Side-chain substitutions in a nanobody against glyoxalase domain-containing protein 5

The target is glyoxalase domain-containing protein 5. Its site is a largely helical surface, with adjoining loops, on which charged side chains surround a small nonpolar patch. All structures and binding outcomes described here are computed predictions, and none comes from an experiment.

Target sequence: MIKRLDHLVLTVRDVQATCAFYTRYLQMELITFKGDRKALKFGQQKINLHQYGNEFEPKAHHPTPGSGDLCFITSEPIKLIQTRLESKGIRLEEGPVQRTGANGPILSIYFRDPDGNLLELSNEL

Starting nanobody sequence: AVQLQASGGGFVQPGGSLRLSCAASGFTSSIIVMGWFRQAPGKEREFVSAIIVSSGKAYYADSVKGRFTISRDNSKNTVYLQMNSLRAEDTATYYCAAVEESPDDSVPDKHYWGQGTQVTVSS

Predicted complex (target, then binder):
């Protein structure tokens, strides 16, 4: 029945700040759709962005900035990503550390976006 | 365009040492990270070491930690990889890599690769 997650929505305090963060540090592609809506594309998925307090309908019952806890798989070596993020002042909350991914073990680092969403970046092992 | 010139490879017996160097030129904004990768025949390219150019903080693959040391010179455009206690499994082509900071927040940083330098440990 379900094949894959097509997209998710993050509700954020400042859409421009989120766009800048994800393009700069996660190398996601910023797209604009339906005139003025923003999304962050990666692989075959996207993250749609809602401005907290001015969300598009229909919306989550409790759209809450900072409630996200997301894991992304990358082919770029995690230690290189760690080096690049730390060179830009991002402080890792944890890692590199081994975790259990959907398709087997993963090597992960964790950090926060501007709203305090937890972001995990991982290499599959 | 950024150019990375790597040197210092060669043939060495197990237990020996080599020092690789890599100089970056042609960049138009700051190089923020430099590092080393390696690739043995028939294997995927693997991370060896990286250094934050501004602070000198260094990172190592577990397989080389304690044996290899990455450092940078005072100009911050040249990095070195001191390889001690070399083993046969360290035989590979070693590639220098650099990350140039994008001046535009909406554009990803640029990643560059140098030409490799061969390190052969008694093979």
């Amino acid at each position: 029945m379900i094949k894959r997650l097509d997209h998710l929505v993050l509700t954020v305090r400042d859409v421009q700040a989120t766009c800048a963060f994800y393009t700069r540090y996660l190398q996601m592609e910023l797209i604009t759709f339906k005139g003025d809506r923003k999304a962050l594309k990666f692989g075959q998925q996207k993250i749609n962005l809602h401005q907290y307090g001015n969300e598009f309908e229909p919306k989550a019952h409790h759209p809450t900035p900072g409630s996200g806890d997301l894991c992304f798989i990358t082919s770029e070596p995690i230690k290189l990503i760690q080096t690049r993020l730390e060179s830009k002042g991002i402080r890792l909350e944890e890692g590199p550390v081994q975790r259990t991914g959907a398709n087997g073990p993963i090597l992960s680092i964790y950090f926060r976006d501007p709203d305090g969403n937890l972001l995990e970046l991982s290499n599959e092992l | 365009a950024v150019q990375l010139q790597a040197s210092g490879g060669g043939f060495v017996q197990p237990g020996g040492s080599l020092r690789l160097s890599c100089a970056a030129s042609g960049f138009t904004s700051s190089i923020i990270v430099m590092g080393w990768f390696r690739q043995a025949p028939g294997k995927e390219r693997e991370f060896v070491s990286a250094i934050i150019v501004s602070s000198g903080k260094a990172y190592y693959a577990d397989s080389v930690k304690g044996r290899f040391t990455i450092s940078r010179d005072n100009s911050k455009n040249t990095v070195y990889l001191q390889m001690n206690s070399l083993r046969a499994e360290d035989t590979a082509t070693y590639y220098c890599a650099a990350v140039e900071e994008s001046p535009d927040d909406s554009v990803p940083d640029k990643h560059y690769w140098g030409q490799g330098t061969q390190v052969t440990v008694s093979s």

Residues are numbered sequentially along each chain, without an antibody numbering scheme. At the outset, the binder's framework residues Phe37 and Phe47 cover target Pro77 and Leu80. Its first two complementarity-determining loops, CDR1 and CDR2, lie along the helix bearing target Thr83, Glu86 and Lys88, while CDR3 reaches across to target Arg24. Each step makes one substitution in the reference, the best design up to that point.

Step 1 makes p.Val99Ile in CDR3, where the valine rests against target Arg84. In this model, the substitution appears to leave the nanobody better at binding, and the variant becomes the reference. Ile99 still meets Arg84, although binder His111 stops packing against that arginine. The extra carbon may fill the space more completely, but the contacts offer no clear explanation.

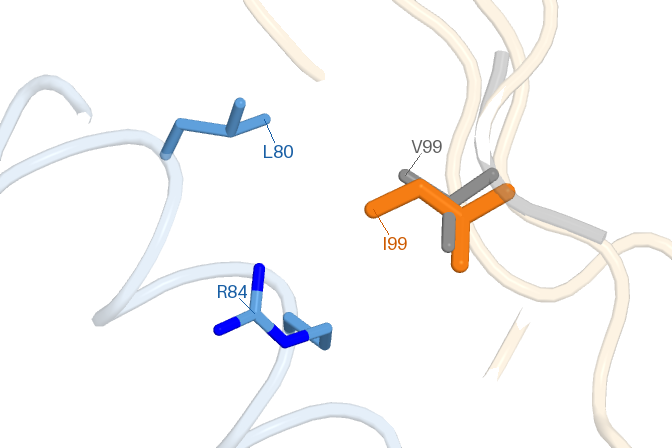
The p.Val99Ile substitution, with the old side chain in gray, the new one in orange, and target Leu80 and Arg84 in blue. Each close-up shows one of several predicted models, with close polar atoms joined by dashes; some don't hold up in repeat predictions, and the text doesn't count them.

Step 2 introduces p.Ile32Asp in CDR1, replacing an isoleucine that lies against target Lys88. This yields a binder predicted to grip less firmly, so Ile32 stays. The aspartate forms a salt bridge with Lys88, while binder Glu101 loses the bridge it makes to that lysine in the reference. A nonpolar contact seems to have been spent merely to exchange one ion pair for another.

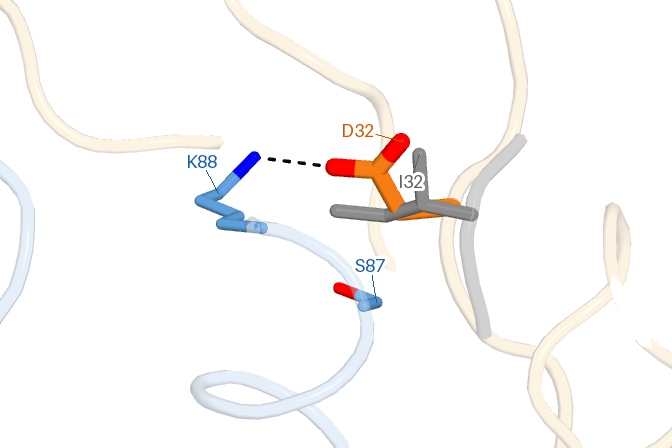
The p.Ile32Asp substitution beside target Ser87 and Lys88.

Step 3 tests p.Ser106Phe in CDR3, where the small serine touches target Ala20. The modelled interface binds better, and Phe106 is carried forward. Its ring contacts both Cys19 and Ala20 of the target, probably burying nonpolar surface that serine is too short and polar to cover.

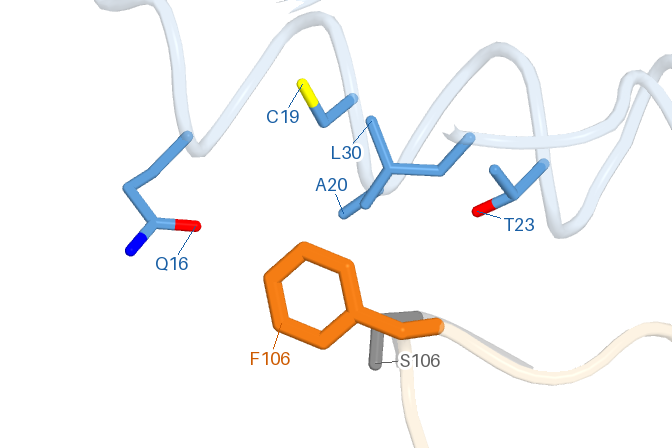
The p.Ser106Phe substitution with target Gln16, Cys19, Ala20, Thr23 and Leu30.

Step 4 makes p.Ile52Tyr in CDR2, at a side chain that sits against target Glu86 and Ser87. Predicted affinity falls, and the reference is unchanged. The nanobody adopts a different pose, with Tyr52 against target Pro77 and Lys79. The bulky ring may not fit where the isoleucine lies, so its new contacts come at the price of the original arrangement.

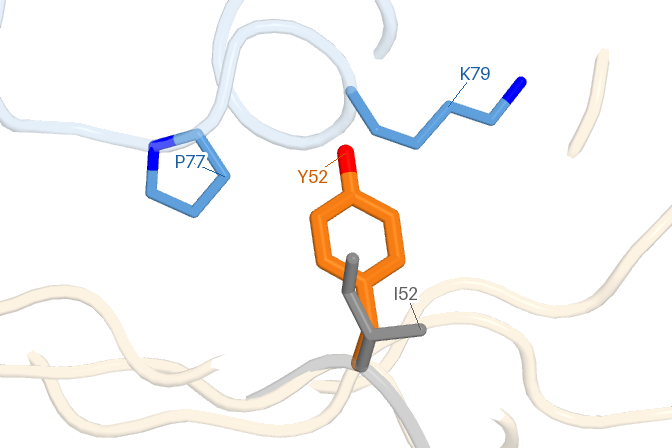
The p.Ile52Tyr substitution near target Pro77 and Lys79, with the old binder superimposed on the new pose.

Step 5 applies p.Glu101Trp to a CDR3 glutamate that forms salt bridges with target Arg24 and Lys88. The computed effect is strongly unfavorable for binding, and Glu101 is retained. Tryptophan lies against Arg24, and binder Phe106 gains contact with target Leu30, but the salt bridges from position 101 disappear. Added packing apparently cannot replace a negative charge between these basic residues.

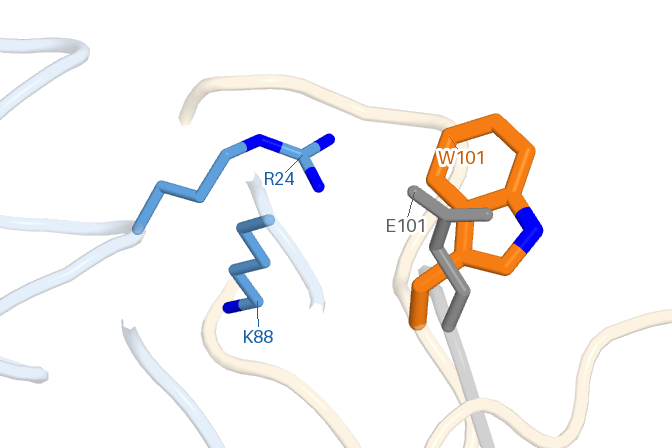
The p.Glu101Trp substitution with target Arg24 and Lys88.

Step 6 makes p.Lys57Ser in CDR2, where the lysine pairs with target Glu86. In the model this leaves the nanobody worse at binding, so Lys57 remains. Serine makes no lasting contact with the target. Contacts also shift elsewhere, with binder Ser102 and Asp109 releasing target Arg24 and Asp109 gaining a backbone hydrogen bond to target Gln27. The missing salt bridge to Glu86 is the simplest explanation, though these shifts may contribute.

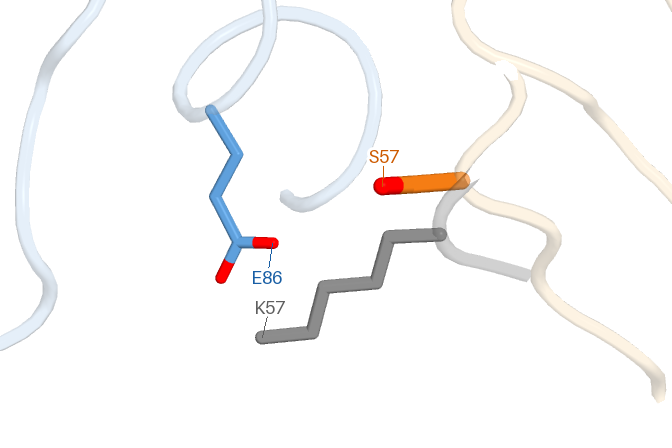
The p.Lys57Ser substitution and target Glu86.

Step 7 introduces p.Phe106Asn, exchanging the ring on target Cys19 and Ala20 for a small amide. The resulting binder is expected to hold the target less firmly and is set aside. Asn106 touches Ala20 and makes a backbone hydrogen bond with target Thr23, but no longer reaches Cys19. This suggests that nonpolar coverage is worth more here than an added hydrogen bond.

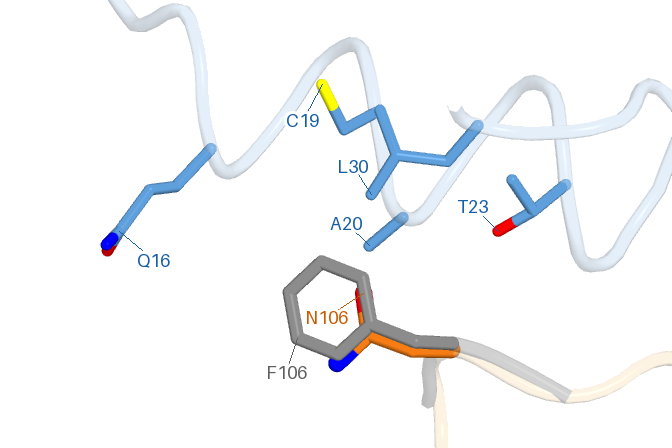
The p.Phe106Asn substitution with target Gln16, Cys19, Ala20, Thr23 and Leu30.

Step 8 tests p.Val33Leu in CDR1, where valine sits against target Thr83. The interface is predicted to bind far worse, and Val33 is kept. No reliable pose emerges, so the leucine's contacts cannot be described. One possibility is that the space beside the helix is too tight for a longer, differently branched side chain.

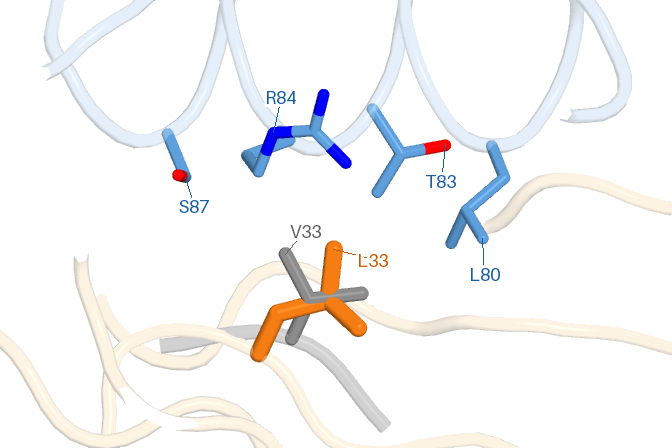
The p.Val33Leu substitution with target Leu80, Thr83, Arg84 and Ser87.

Step 9 makes p.His111Tyr in CDR3, where the histidine now only grazes target Gln27, Glu76 and Arg84. Computed affinity rises, and this variant becomes the reference. Tyr111 packs against Glu76 and Arg84 and hydrogen bonds to both. Its longer, hydroxyl-tipped side chain plausibly spans a gap that histidine leaves open. Elsewhere, binder Val33, Asp105 and Phe106 gain packing against target Arg84, Arg24 and Leu30, respectively, while binder Ser102 and Asp109 lose their polar links to Arg24.

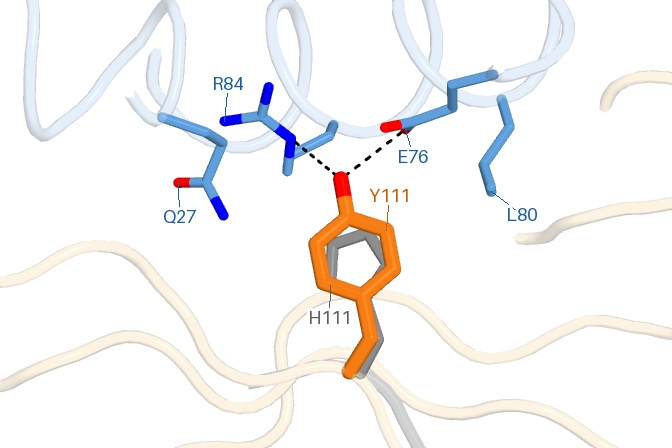
The p.His111Tyr substitution among target Gln27, Glu76, Leu80 and Arg84.

Step 10 returns to the isoleucine lying against target Lys88, with p.Ile32Glu. The predicted effect on binding is strongly unfavorable, and Ile32 stays. Glutamate keeps the packing, adds a salt bridge to Lys88 and hydrogen bonds to target Ser87. However, binder Glu101 again loses Lys88, and binder Val33 and Tyr111 lose their packing on target Arg84. Both acids tried at position 32 thus seem to compete with Glu101, which shows why a residue's own contacts are not enough to judge it.

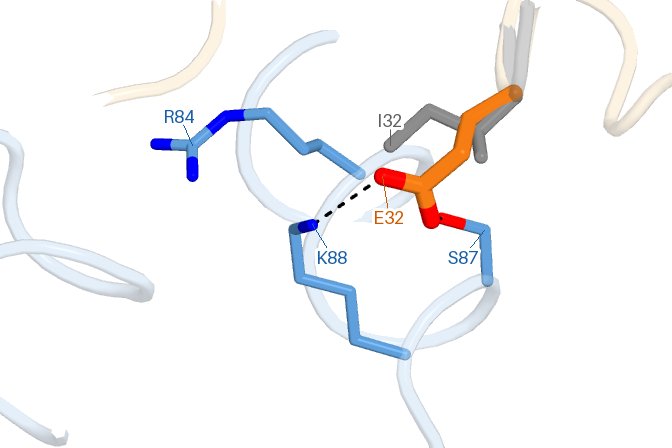
The p.Ile32Glu substitution beside target Arg84, Ser87 and Lys88.

Step 11 applies p.Phe106Arg to the ring that now covers target Cys19, Ala20 and Leu30. In this model the nanobody appears worse at binding, and the reference stands. Arginine hydrogen bonds to target Gln16 but leaves the patch uncovered, presumably because its charged end is poorly suited to a nonpolar surface.

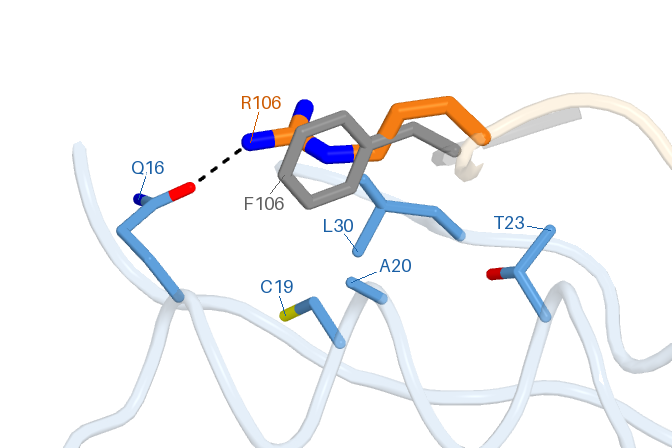
The p.Phe106Arg substitution with target Gln16, Cys19, Ala20, Thr23 and Leu30.

Step 12 makes p.Val33Thr, swapping a methyl group for a hydroxyl in a side chain that touches target Thr83 and Arg84. This yields a binder with a much weaker predicted grip, so valine is retained. Threonine contacts Thr83 and hydrogen bonds to it, but loses Arg84. Binder Ile32 and Ala50 also come away from target Lys88 and Thr83, respectively. Since threonine and valine are similar in shape, the likely problem is polarity in a closely packed spot.

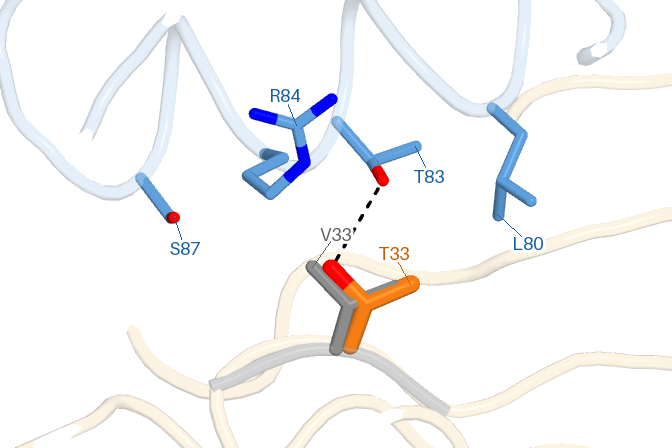
The p.Val33Thr substitution with target Leu80, Thr83, Arg84 and Ser87.

Step 13 tests p.Phe106Trp, enlarging the aromatic group on target Cys19, Ala20 and Leu30. The computed interface binds worse, and Phe106 remains. Tryptophan keeps these contacts and adds target Gln16, while binder Asp105 loses its packing against target Arg24. The larger ring may displace its neighbor in the loop, though the contacts explain the result only in part.

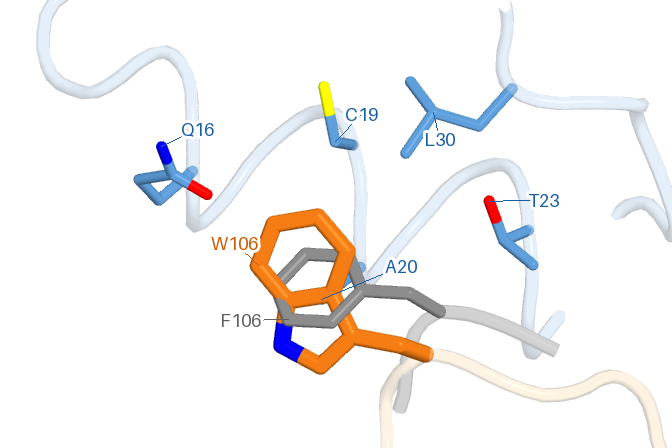
The p.Phe106Trp substitution with target Gln16, Cys19, Ala20, Thr23 and Leu30.

Step 14 introduces p.Asp105Glu in CDR3, where aspartate both packs against target Arg24 and forms a salt bridge with it. Predicted affinity stays about level, and the reference keeps Asp105. Glutamate touches target Ala20 and Arg24 without the salt bridge, and binder Tyr111 loses its packing on target Arg84. Either the new contact offsets these losses or they matter little.

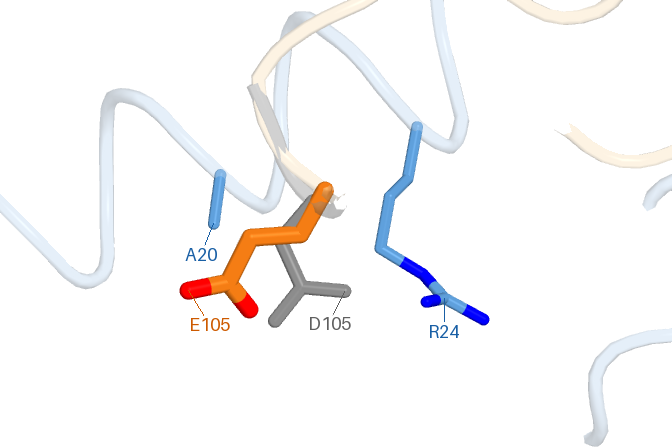
The p.Asp105Glu substitution beside target Ala20 and Arg24.

Step 15 makes p.Phe106Ile, putting a branched aliphatic group in place of the ring on target Cys19, Ala20 and Leu30. The modelled effect is unfavorable for binding, and the substitution is dropped. Isoleucine merely brushes target Thr23, and binder Asp105 no longer packs against target Arg24. Hydrophobicity alone appears insufficient without the reach and flat shape of phenylalanine.

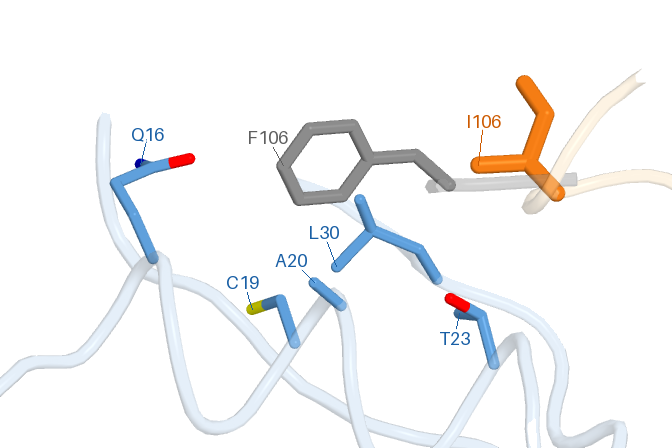
The p.Phe106Ile substitution with target Gln16, Cys19, Ala20, Thr23 and Leu30.

Step 16 applies p.Asp105Tyr to the aspartate paired with target Arg24. In the model, this leaves the nanobody about as good at binding as before, so the reference is unchanged. Tyrosine lies against Arg24 and offers a hydrogen bond in place of the salt bridge. Together with the glutamate variant, this suggests that an ion pair at position 105 is dispensable when other contact with the arginine remains.

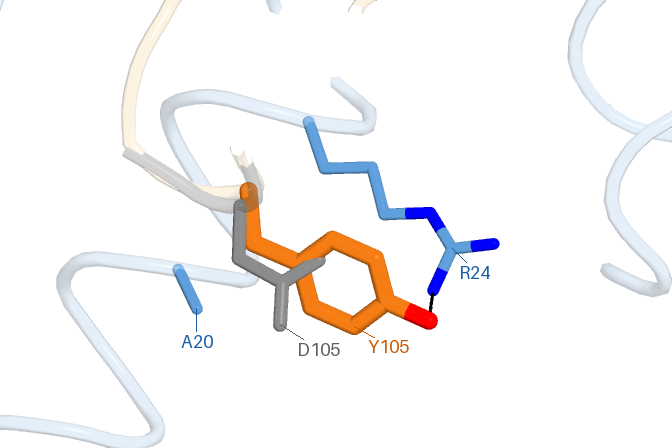
The p.Asp105Tyr substitution beside target Ala20 and Arg24.

Step 17 makes p.Tyr59Val in CDR2, where tyrosine rests on target Gln82 and Thr83 and hydrogen bonds to target Glu86. The variant is predicted to grip less firmly, and Tyr59 stays. Valine touches only target Lys79. It lacks the hydroxyl for the hydrogen bond and is probably too short to cover the same stretch of helix.

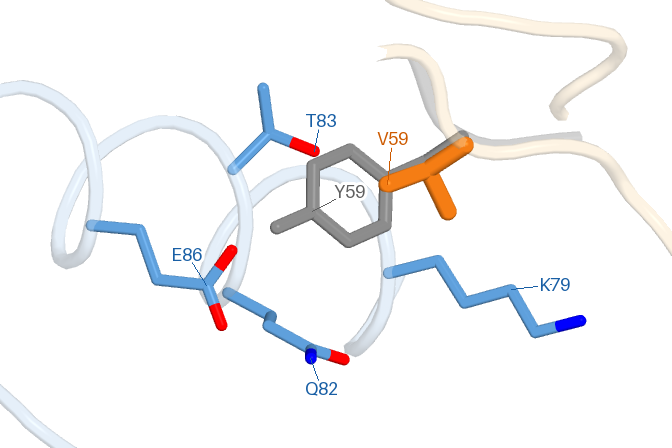
The p.Tyr59Val substitution with target Lys79, Gln82, Thr83 and Glu86.

The best design overall is the reference established in step 9, carrying p.Val99Ile, p.Ser106Phe and p.His111Tyr, all in CDR3. It is predicted to bind far better than the starting nanobody, and its interface is modelled with confidence.

Final nanobody sequence: AVQLQASGGGFVQPGGSLRLSCAASGFTSSIIVMGWFRQAPGKEREFVSAIIVSSGKAYYADSVKGRFTISRDNSKNTVYLQMNSLRAEDTATYYCAAIEESPDDFVPDKYYWGQGTQVTVSS

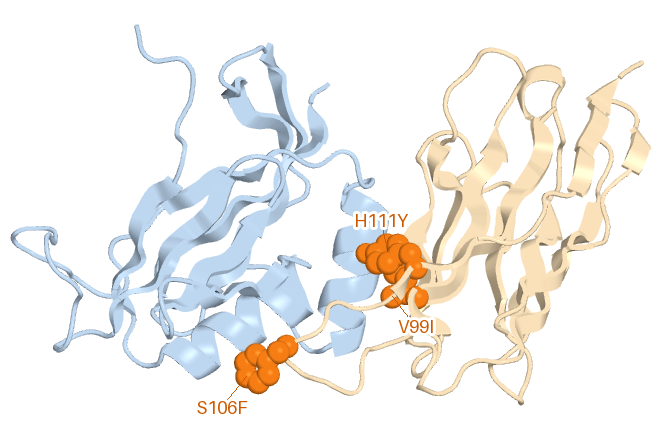
The whole final complex, with the target in pale blue, the binder in pale orange, and the side chains that differ from the start as orange spheres.

Against this target, the predictions favor a binder that preserves its fit along the helix from target Lys79 to Lys88 and extends its packing through CDR3. On the helix, that means nonpolar Ile32 and Ile52, the small nonpolar Val33, and the ring and hydroxyl of Tyr59. Framework Phe37 and Phe47 still cover target Pro77 and Leu80, although no step tests them. In CDR3, the favored residues are Ile99 against target Leu80 and Arg84, Tyr111 between target Glu76 and Arg84, and Phe106 on the patch formed by target Cys19, Ala20 and Leu30. Charge appears most useful at binder Lys57, opposite target Glu86, and at binder Glu101, between target Arg24 and Lys88, whereas position 105 accepts either acid or a tyrosine.

The predictions argue most strongly against a longer or polar side chain at binder position 33, a glutamate at 32, and a bulky neutral ring in place of Glu101. They also disfavor aspartate at 32, tyrosine at 52, short side chains at 57 and 59, and every alternative tried for Phe106. A new hydrogen bond or salt bridge is seldom expected to help here if it costs the packing or ion pairs already in place.